Side-chain swaps in a minibinder against the metal-sulfur cluster assembly factor

The target is the metal-sulfur cluster assembly factor.

Target sequence: MTKRLWAALSEVQDPEMPVNLVDLGVIYAITEEDGVVAVDLTFTAMGCPASDFILDDVRERLLREPGVNEVRVNVVWDPPWTAARMTQAGRDALEAWGLAV

Starting binder sequence: SSPAELLLALHMRMIRIMALDDEEEQERMIREAARALGGEVTADETRRLKREFREEGIKITGDDRDAYKEDVERMREIVVRFIRAKREAERAQ

The two are predicted to dock like this:
Amino acid sequence: MTKRLWAALSEVQDPEMPVNLVDLGVIYAITEEDGVVAVDLTFTAMGCPASDFILDDVRERLLREPGVNEVRVNVVWDPPWTAARMTQAGRDALEAWGLAV
Amino acid sequence: SSPAELLLALHMRMIRIMALDDEEEQERMIREAARALGGEVTADETRRLKREFREEGIKITGDDRDAYKEDVERMREIVVRFIRAKREAERAQ
Repeated sequence: MTKRLWAALSEVQDPEMPVNLVDLGVIYAITEEDGVVAVDLTFTAMGCPASDFILDDVRERLLREPGVNEVRVNVVWDPPWTAARMTQAGRDALEAWGLAV
Repeated sequence: SSPAELLLALHMRMIRIMALDDEEEQERMIREAARALGGEVTADETRRLKREFREEGIKITGDDRDAYKEDVERMREIVVRFIRAKREAERAQ
């Protein structure tokens, strides 16, 4: 079940960068019990104007999964996000973004 | 910081600056960004970016998803060009 939920969130793009939320490393945890999914997620910095879009997109995507009846999204700030949390695929997508070093 | 980290930090800060309505608060955040970036991007350079975004008609309101995505993409392109031009000018010294 949770593996499928993680795959589902890899289809949700960050509205500010060309990287999905899983590869960006902002999804800290996904748990499921009796059709209730709990997601701990963070943002790359405080004051994100797109935070509501992200929360809505996460909720909407997970509710489309069979067996999911309710989604609870918890915004967490500890530990703080750093770029070290990105997967290699996320770093590759960011580098392809046009960062010439 | 790495070029990727600089681009990310500057891009995110510029989005937050452009989301503010109040010019004095924007100015305060511009000065904060310059301090946080350790002088890699000055307050004057940040003000020039803000002016360029305004000239492009960029408004970060957070109430129209499609407009937000389009504006953020345009901002990203401008920030990338700015960083490249800045680094090229520094090497040509």

All structures and outcomes here are computed rather than measured, and real binding may differ.

The first mutant, D64E, ranks about the same as the starting sequence, which remains the working design. Either acid at this binder loop position only grazes target Phe53, so the extra methylene appears to add little.

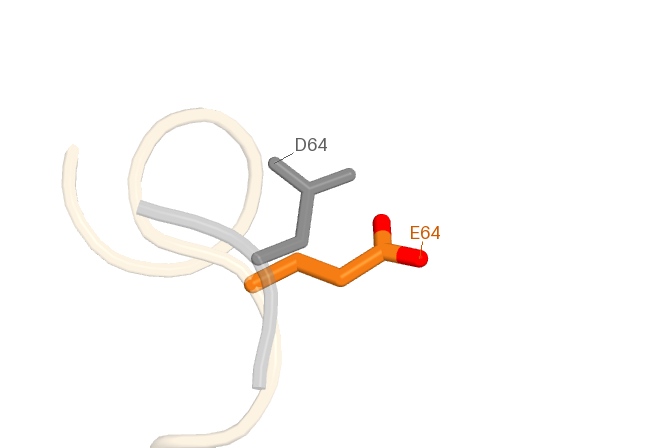
D64E is shown with the old side chain gray and the new one orange; target residues, blue in other close-ups, are too distant to draw. In every panel, a dashed line is a polar contact in that particular model; the description keeps to bonds found in a majority of the models.

A4W+H11W+D64Y is expected to reduce affinity and is set aside. In the working design, binder His11 on helix 1 hydrogen-bonds to the backbone of target Glu16, while Ala4 and Asp64 brush target Leu94 and Phe53. With three bulky aromatics in their place, the binder cannot be positioned reliably, leaving the responsible swap unknown.

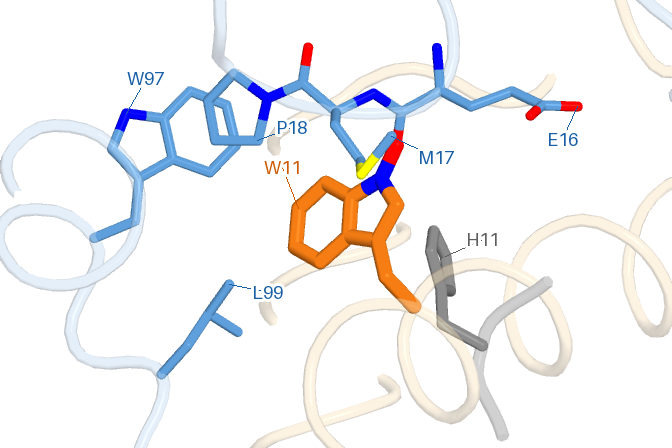
H11W is shown with target Glu16, Met17, Pro18, Trp97 and Leu99.

With L7F+R16L, predicted affinity is essentially unchanged, and neither swap is kept. On binder helix 1, Phe7 retains leucine's contact with target Trp97 and adds Leu94. Binder Leu16 gives up arginine's salt bridge to target Glu16 and only skims the target loop from Ala45 to Pro49. New hydrophobic contact may offset the lost charge pair.

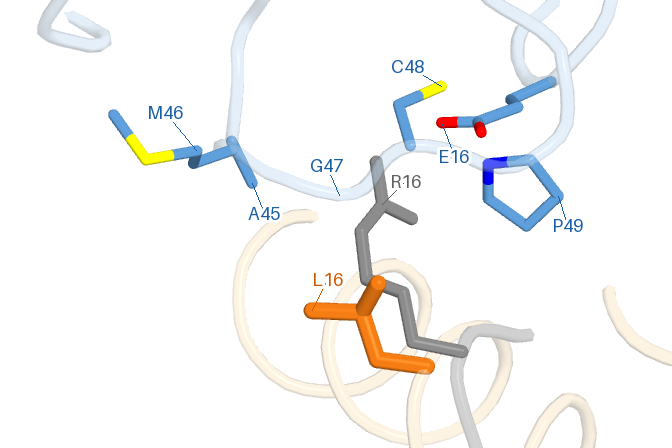
R16L is shown with target Glu16 and Ala45 through Pro49.

R76H is predicted to strengthen binding and enters the working design. Arg76, on binder helix 4, rests against target Trp97; histidine keeps that contact and adds a hydrogen bond to it. Binder Ile83 also gains contact with target Val101. The compact imidazole probably places a polar atom better beside the indole than the long arginine does.

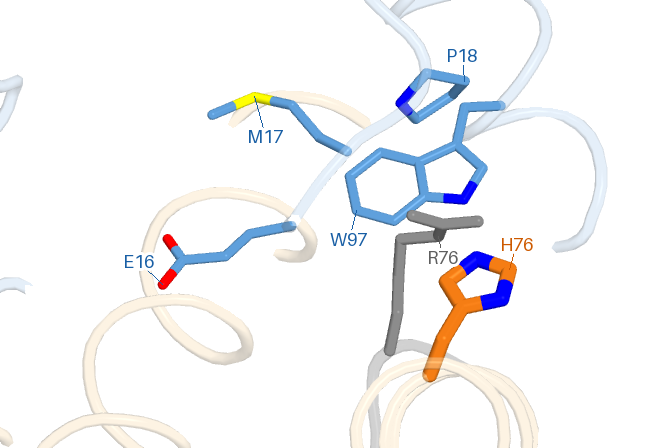
R76H is shown with target Glu16, Met17, Pro18 and Trp97.

For H11R+V72K+H76I, predicted affinity falls sharply, and the mutant is dropped. It removes both binder histidines that hydrogen-bond to the target, at the Glu16 backbone and Trp97, along with the valine lying against target Glu16. These losses are plausible causes, but no dependable complex emerges to test them.

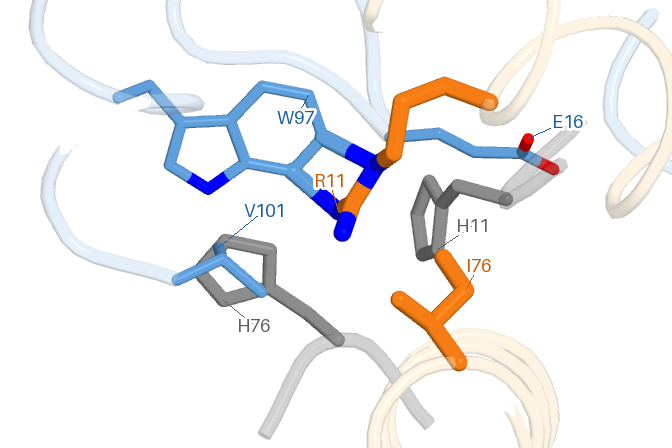
H11R and H76I are shown with target Glu16, Trp97 and Val101.

Y68F is expected to enhance affinity and is carried forward. Tyr68, on binder helix 4, hydrogen-bonds to target Glu16 and also meets Pro49, Ala50 and Phe53. Phenylalanine loses the bond but keeps those neighbors and adds target Pro15, while binder Leu8 and Arg16 gain target Leu94 and Ala45, respectively. This largely nonpolar pocket seems to suit a ring without the hydroxyl.

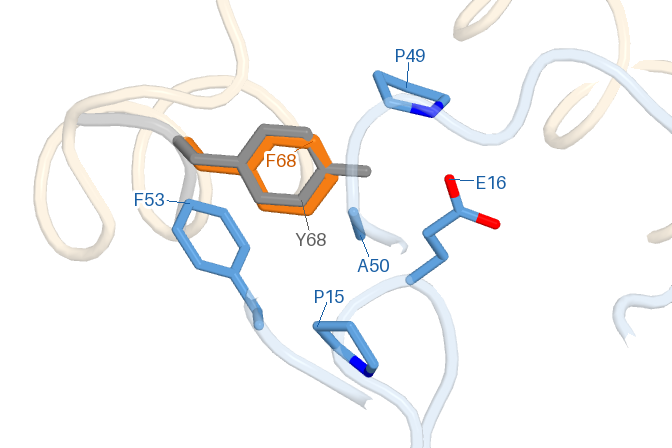
Y68F is shown with target Pro15, Glu16, Pro49, Ala50 and Phe53.

I15P+G62W+V72H ranks far worse and is discarded. Beforehand, binder Ile15 lies against target Glu16 and Pro49, Val72 against target Glu16, and loop residue Gly62 at the interface edge. The mutant's placement is uncertain. Proline could disrupt helix 1, although crowding by either larger side chain may also contribute.

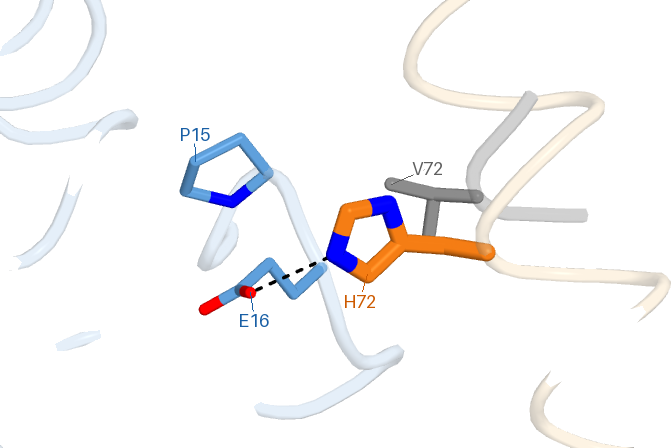
V72H is shown with target Pro15 and Glu16.

L7M+H11Y+I60Q is predicted to weaken binding greatly and is not kept. Binder Met7 contacts target Trp97, and Gln60 meets target Pro49 as isoleucine did, though with a polar side chain. Binder Tyr11 leans on target Met17, losing histidine's Trp97 contact and its bond to the Glu16 backbone. That loss may matter, but it is not isolated.

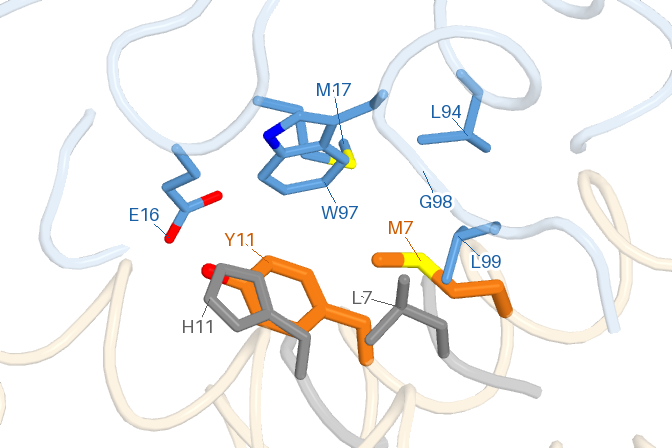
H11Y and L7M are shown with target Glu16, Met17, Leu94 and Trp97 through Leu99.

R16M+R65E+R84H is expected to hurt substantially, so the working design stands. The three binder arginines supply salt bridges to target Glu16 and Asp57 and a hydrogen bond to the target Ala100 backbone, respectively. Binder Glu65 might repel target Asp57, but the mutant yields no trustworthy arrangement to confirm this.

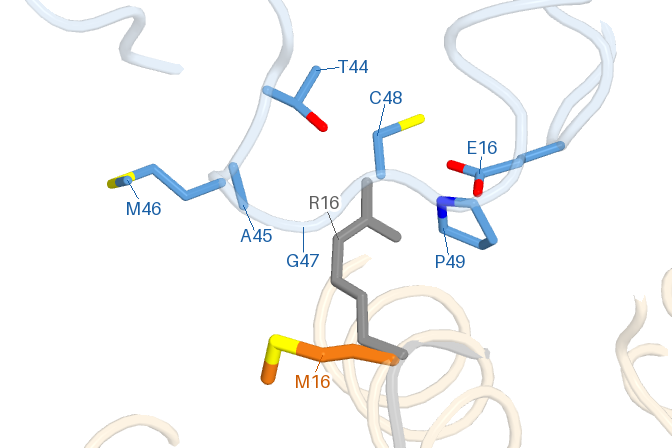
R16M, laid onto the earlier design's pose, is shown with target Glu16 and Thr44 through Pro49.

With K69M, predicted affinity falls steeply, and lysine stays. Lys69, on binder helix 4, has no consistent target contact, and the mutant has no well-defined bound position. The contacts do not explain this result.

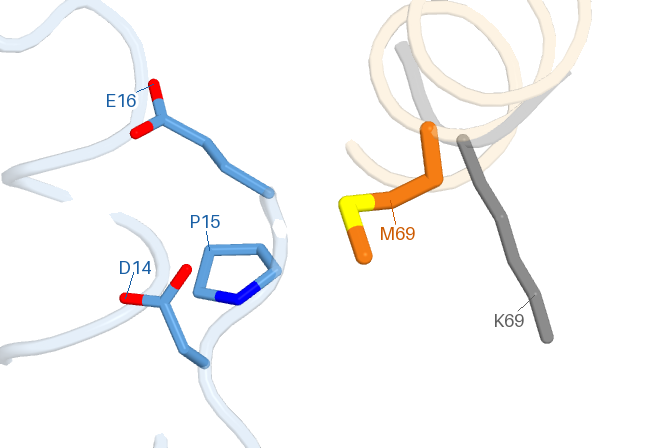
K69M, laid onto the earlier design's pose, is shown with target Asp14, Pro15 and Glu16.

V72L ranks worse and is set aside. Both side chains reach from binder helix 4 to target Glu16, so the contacts offer no clear cause; the smaller valine may simply fit better.

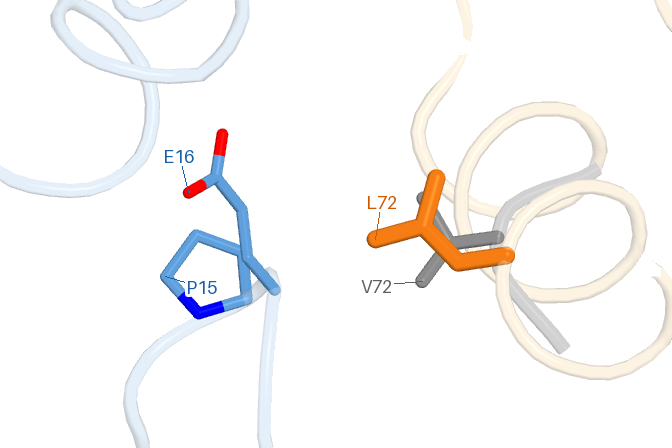
V72L is shown with target Pro15 and Glu16.

H76R+R84E is expected to reduce affinity and is dropped. Binder Arg76 still lies against target Trp97 but hydrogen-bonds to its backbone instead of its side chain. Farther along helix 4, Glu84 loses arginine's bond to the target Ala100 backbone. The earlier gain from R76H alone suggests that reversing it contributes.

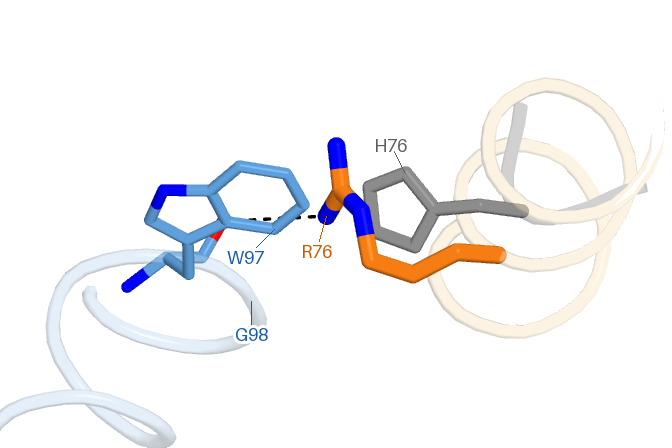
H76R is shown with target Trp97 and Gly98.

R16K+D63Y is predicted to weaken binding, and neither swap is retained. Binder Lys16 hydrogen-bonds to the target Met46 backbone but lacks arginine's salt bridge to target Glu16 and its contacts with Ala45 and Cys48. Binder position 63 only grazes target Phe53 either way. Positive charge alone may not replace arginine's broad guanidinium group, though the loop swap could also be responsible.

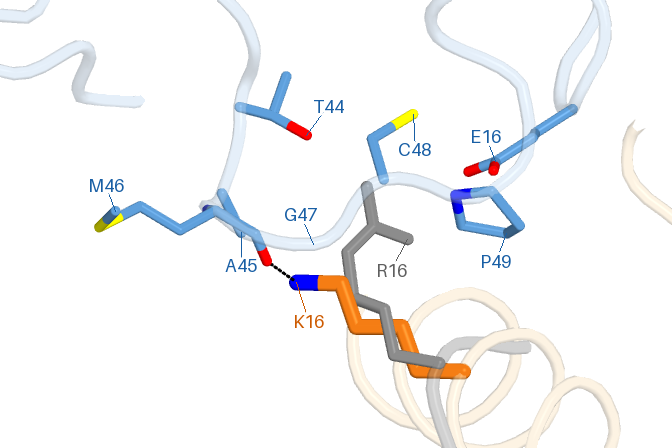
R16K is shown with target Glu16 and Thr44 through Pro49.

With M12I+D71N+R84E, predicted affinity rises, and all three swaps join the working design. On binder helix 1, Ile12 keeps methionine's contact with target Met17 and adds Thr44, while nearby Arg16 gains hydrogen bonds to the backbones of target Ala45 and Met46. Binder position 71 has no steady partner before or after, and Glu84 loses the bond to target Ala100. A closer fit around the branched isoleucine is plausible, but no single swap can be credited.

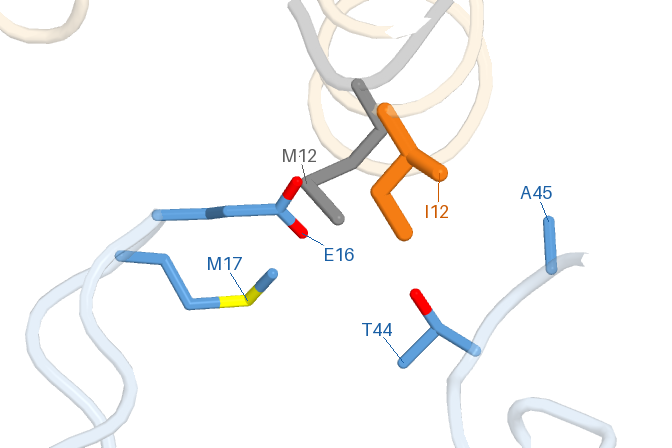
M12I is shown with target Glu16, Met17, Thr44 and Ala45.

A4H+G62S ranks worse and is not adopted. Near the start of binder helix 1, His4 extends alanine's contact with target Glu95 to Leu99 and Val101, but binder Leu7 loses target Trp97. Binder Ser62, like glycine, only skims target Pro49 and Phe53. The loop may need glycine's backbone freedom, which contacts alone cannot establish.

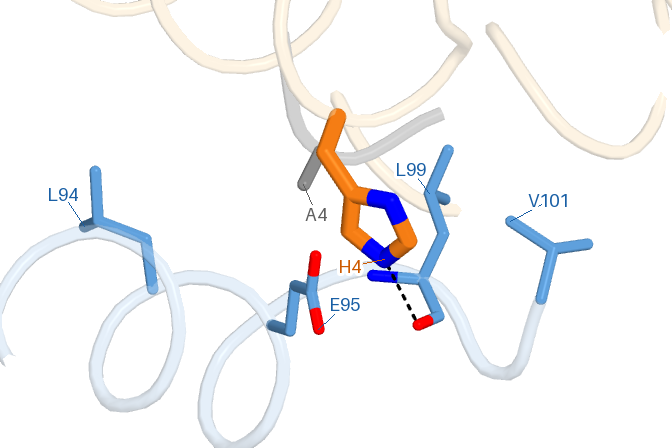
A4H is shown with target Leu94, Glu95, Leu99 and Val101.

A4H+T46L is expected to help and becomes the working design. Binder His4 again reaches target Glu95, Leu99 and Val101, and binder Val80 and Ile83 now settle against target Leu99. Position 46, on binder helix 3, makes no lasting target contact as either residue, though leucine may stabilize the helix. Since this mutant and the previous one share A4H, their difference points to G62S hurting, T46L helping, or both.

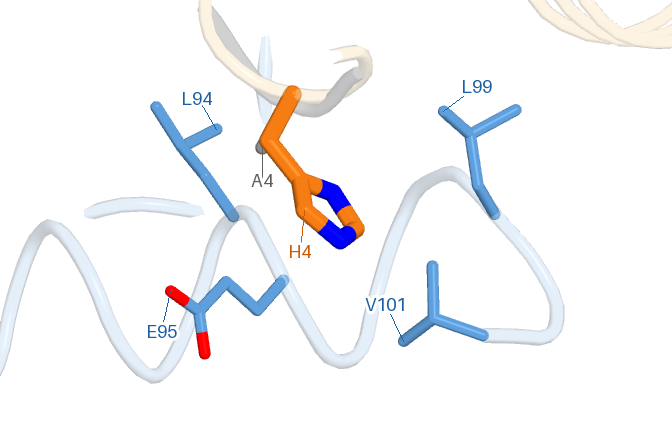
A4H is shown beside target Leu94, Glu95, Leu99 and Val101.

L7I+H76M+E84S ranks far worse and is discarded. Binder Ile7 loses leucine's contacts with target Trp97 and Gly98, and Ser84 gives up an already marginal contact. Binder Met76 still touches target Trp97 but lacks histidine's hydrogen bonds to its side chain and backbone. Binder His11 also loses that tryptophan, suggesting a general loosening around it.

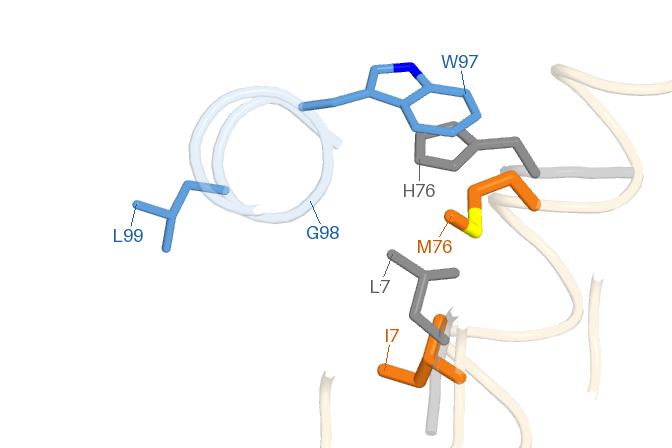
H76M and L7I are shown with target Trp97, Gly98 and Leu99.

H76Y is expected to reduce affinity, so histidine stays. Binder Tyr76 lies against target Trp97 and Gly98 and bonds to the Leu94 backbone, but the hydrogen bonds to Trp97 disappear. Binder Leu7 and His11 also lose the tryptophan, so the larger ring probably disturbs the surrounding fit.

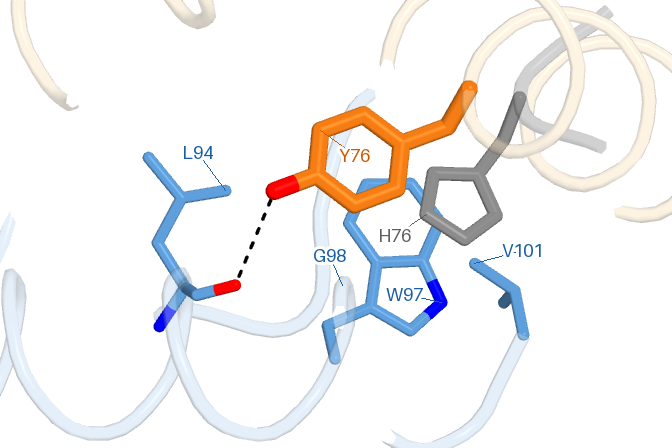
H76Y is shown with target Leu94, Trp97, Gly98 and Val101.

With D63L, predicted affinity falls, and aspartate is retained. Both residues at this binder loop position make only glancing contact with target Phe53, leaving the decline unexplained.

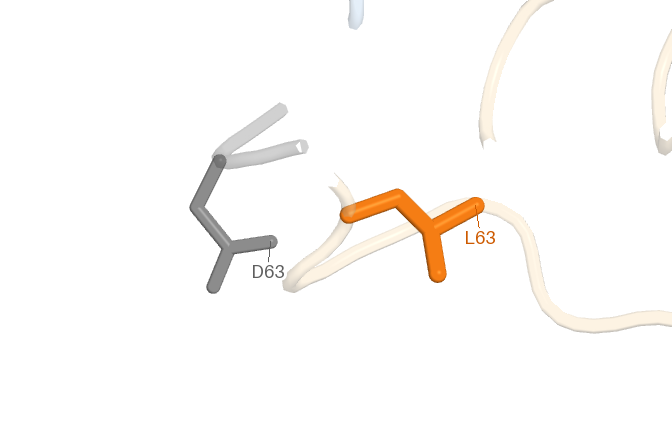
D63L is shown with the old binder laid onto the new pose and no target residue near enough to draw.

The best design overall carries A4H+M12I+T46L+Y68F+D71N+R76H+R84E. It ranks far better than the start, and its interface is predicted with confidence.

Final binder sequence: SSPHELLLALHIRMIRIMALDDEEEQERMIREAARALGGEVTADELRRLKREFREEGIKITGDDRDAFKENVERMHEIVVRFIEAKREAERAQ

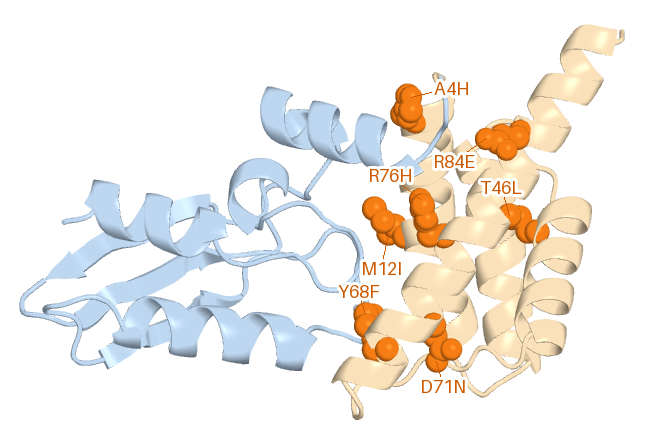
The whole final complex is shown with the target pale blue, the binder pale orange and side chains that differ from the start as orange spheres.

The predictions favor a binder whose helices 1 and 4 cover two target regions. At the target loops bearing Glu16 and Pro49, they favor phenylalanine over tyrosine at binder position 68 and valine over leucine at 72. Aliphatic binder residues at 8, 12, 15 and 60 supply further packing, and His11 bonds to the target backbone. Binder Arg16 and Arg65 pair with target Glu16 and Asp57, although leucine at 16 is tolerated alongside L7F. Around target Trp97, the clearest preference is a compact, hydrogen-bonding histidine at binder position 76, supported by Leu7, with binder His4, Val80 and Ile83 covering target Leu99.

The predictions disfavor arginine or tyrosine at binder position 76, methionine at 69 and leucine at 63, even though the last two positions make little or no target contact. Mutants replacing binder His11 or Gly62, placing proline in helix 1 or reversing the charge at 65 also rank lower, but those warnings are less certain because each comes with other swaps.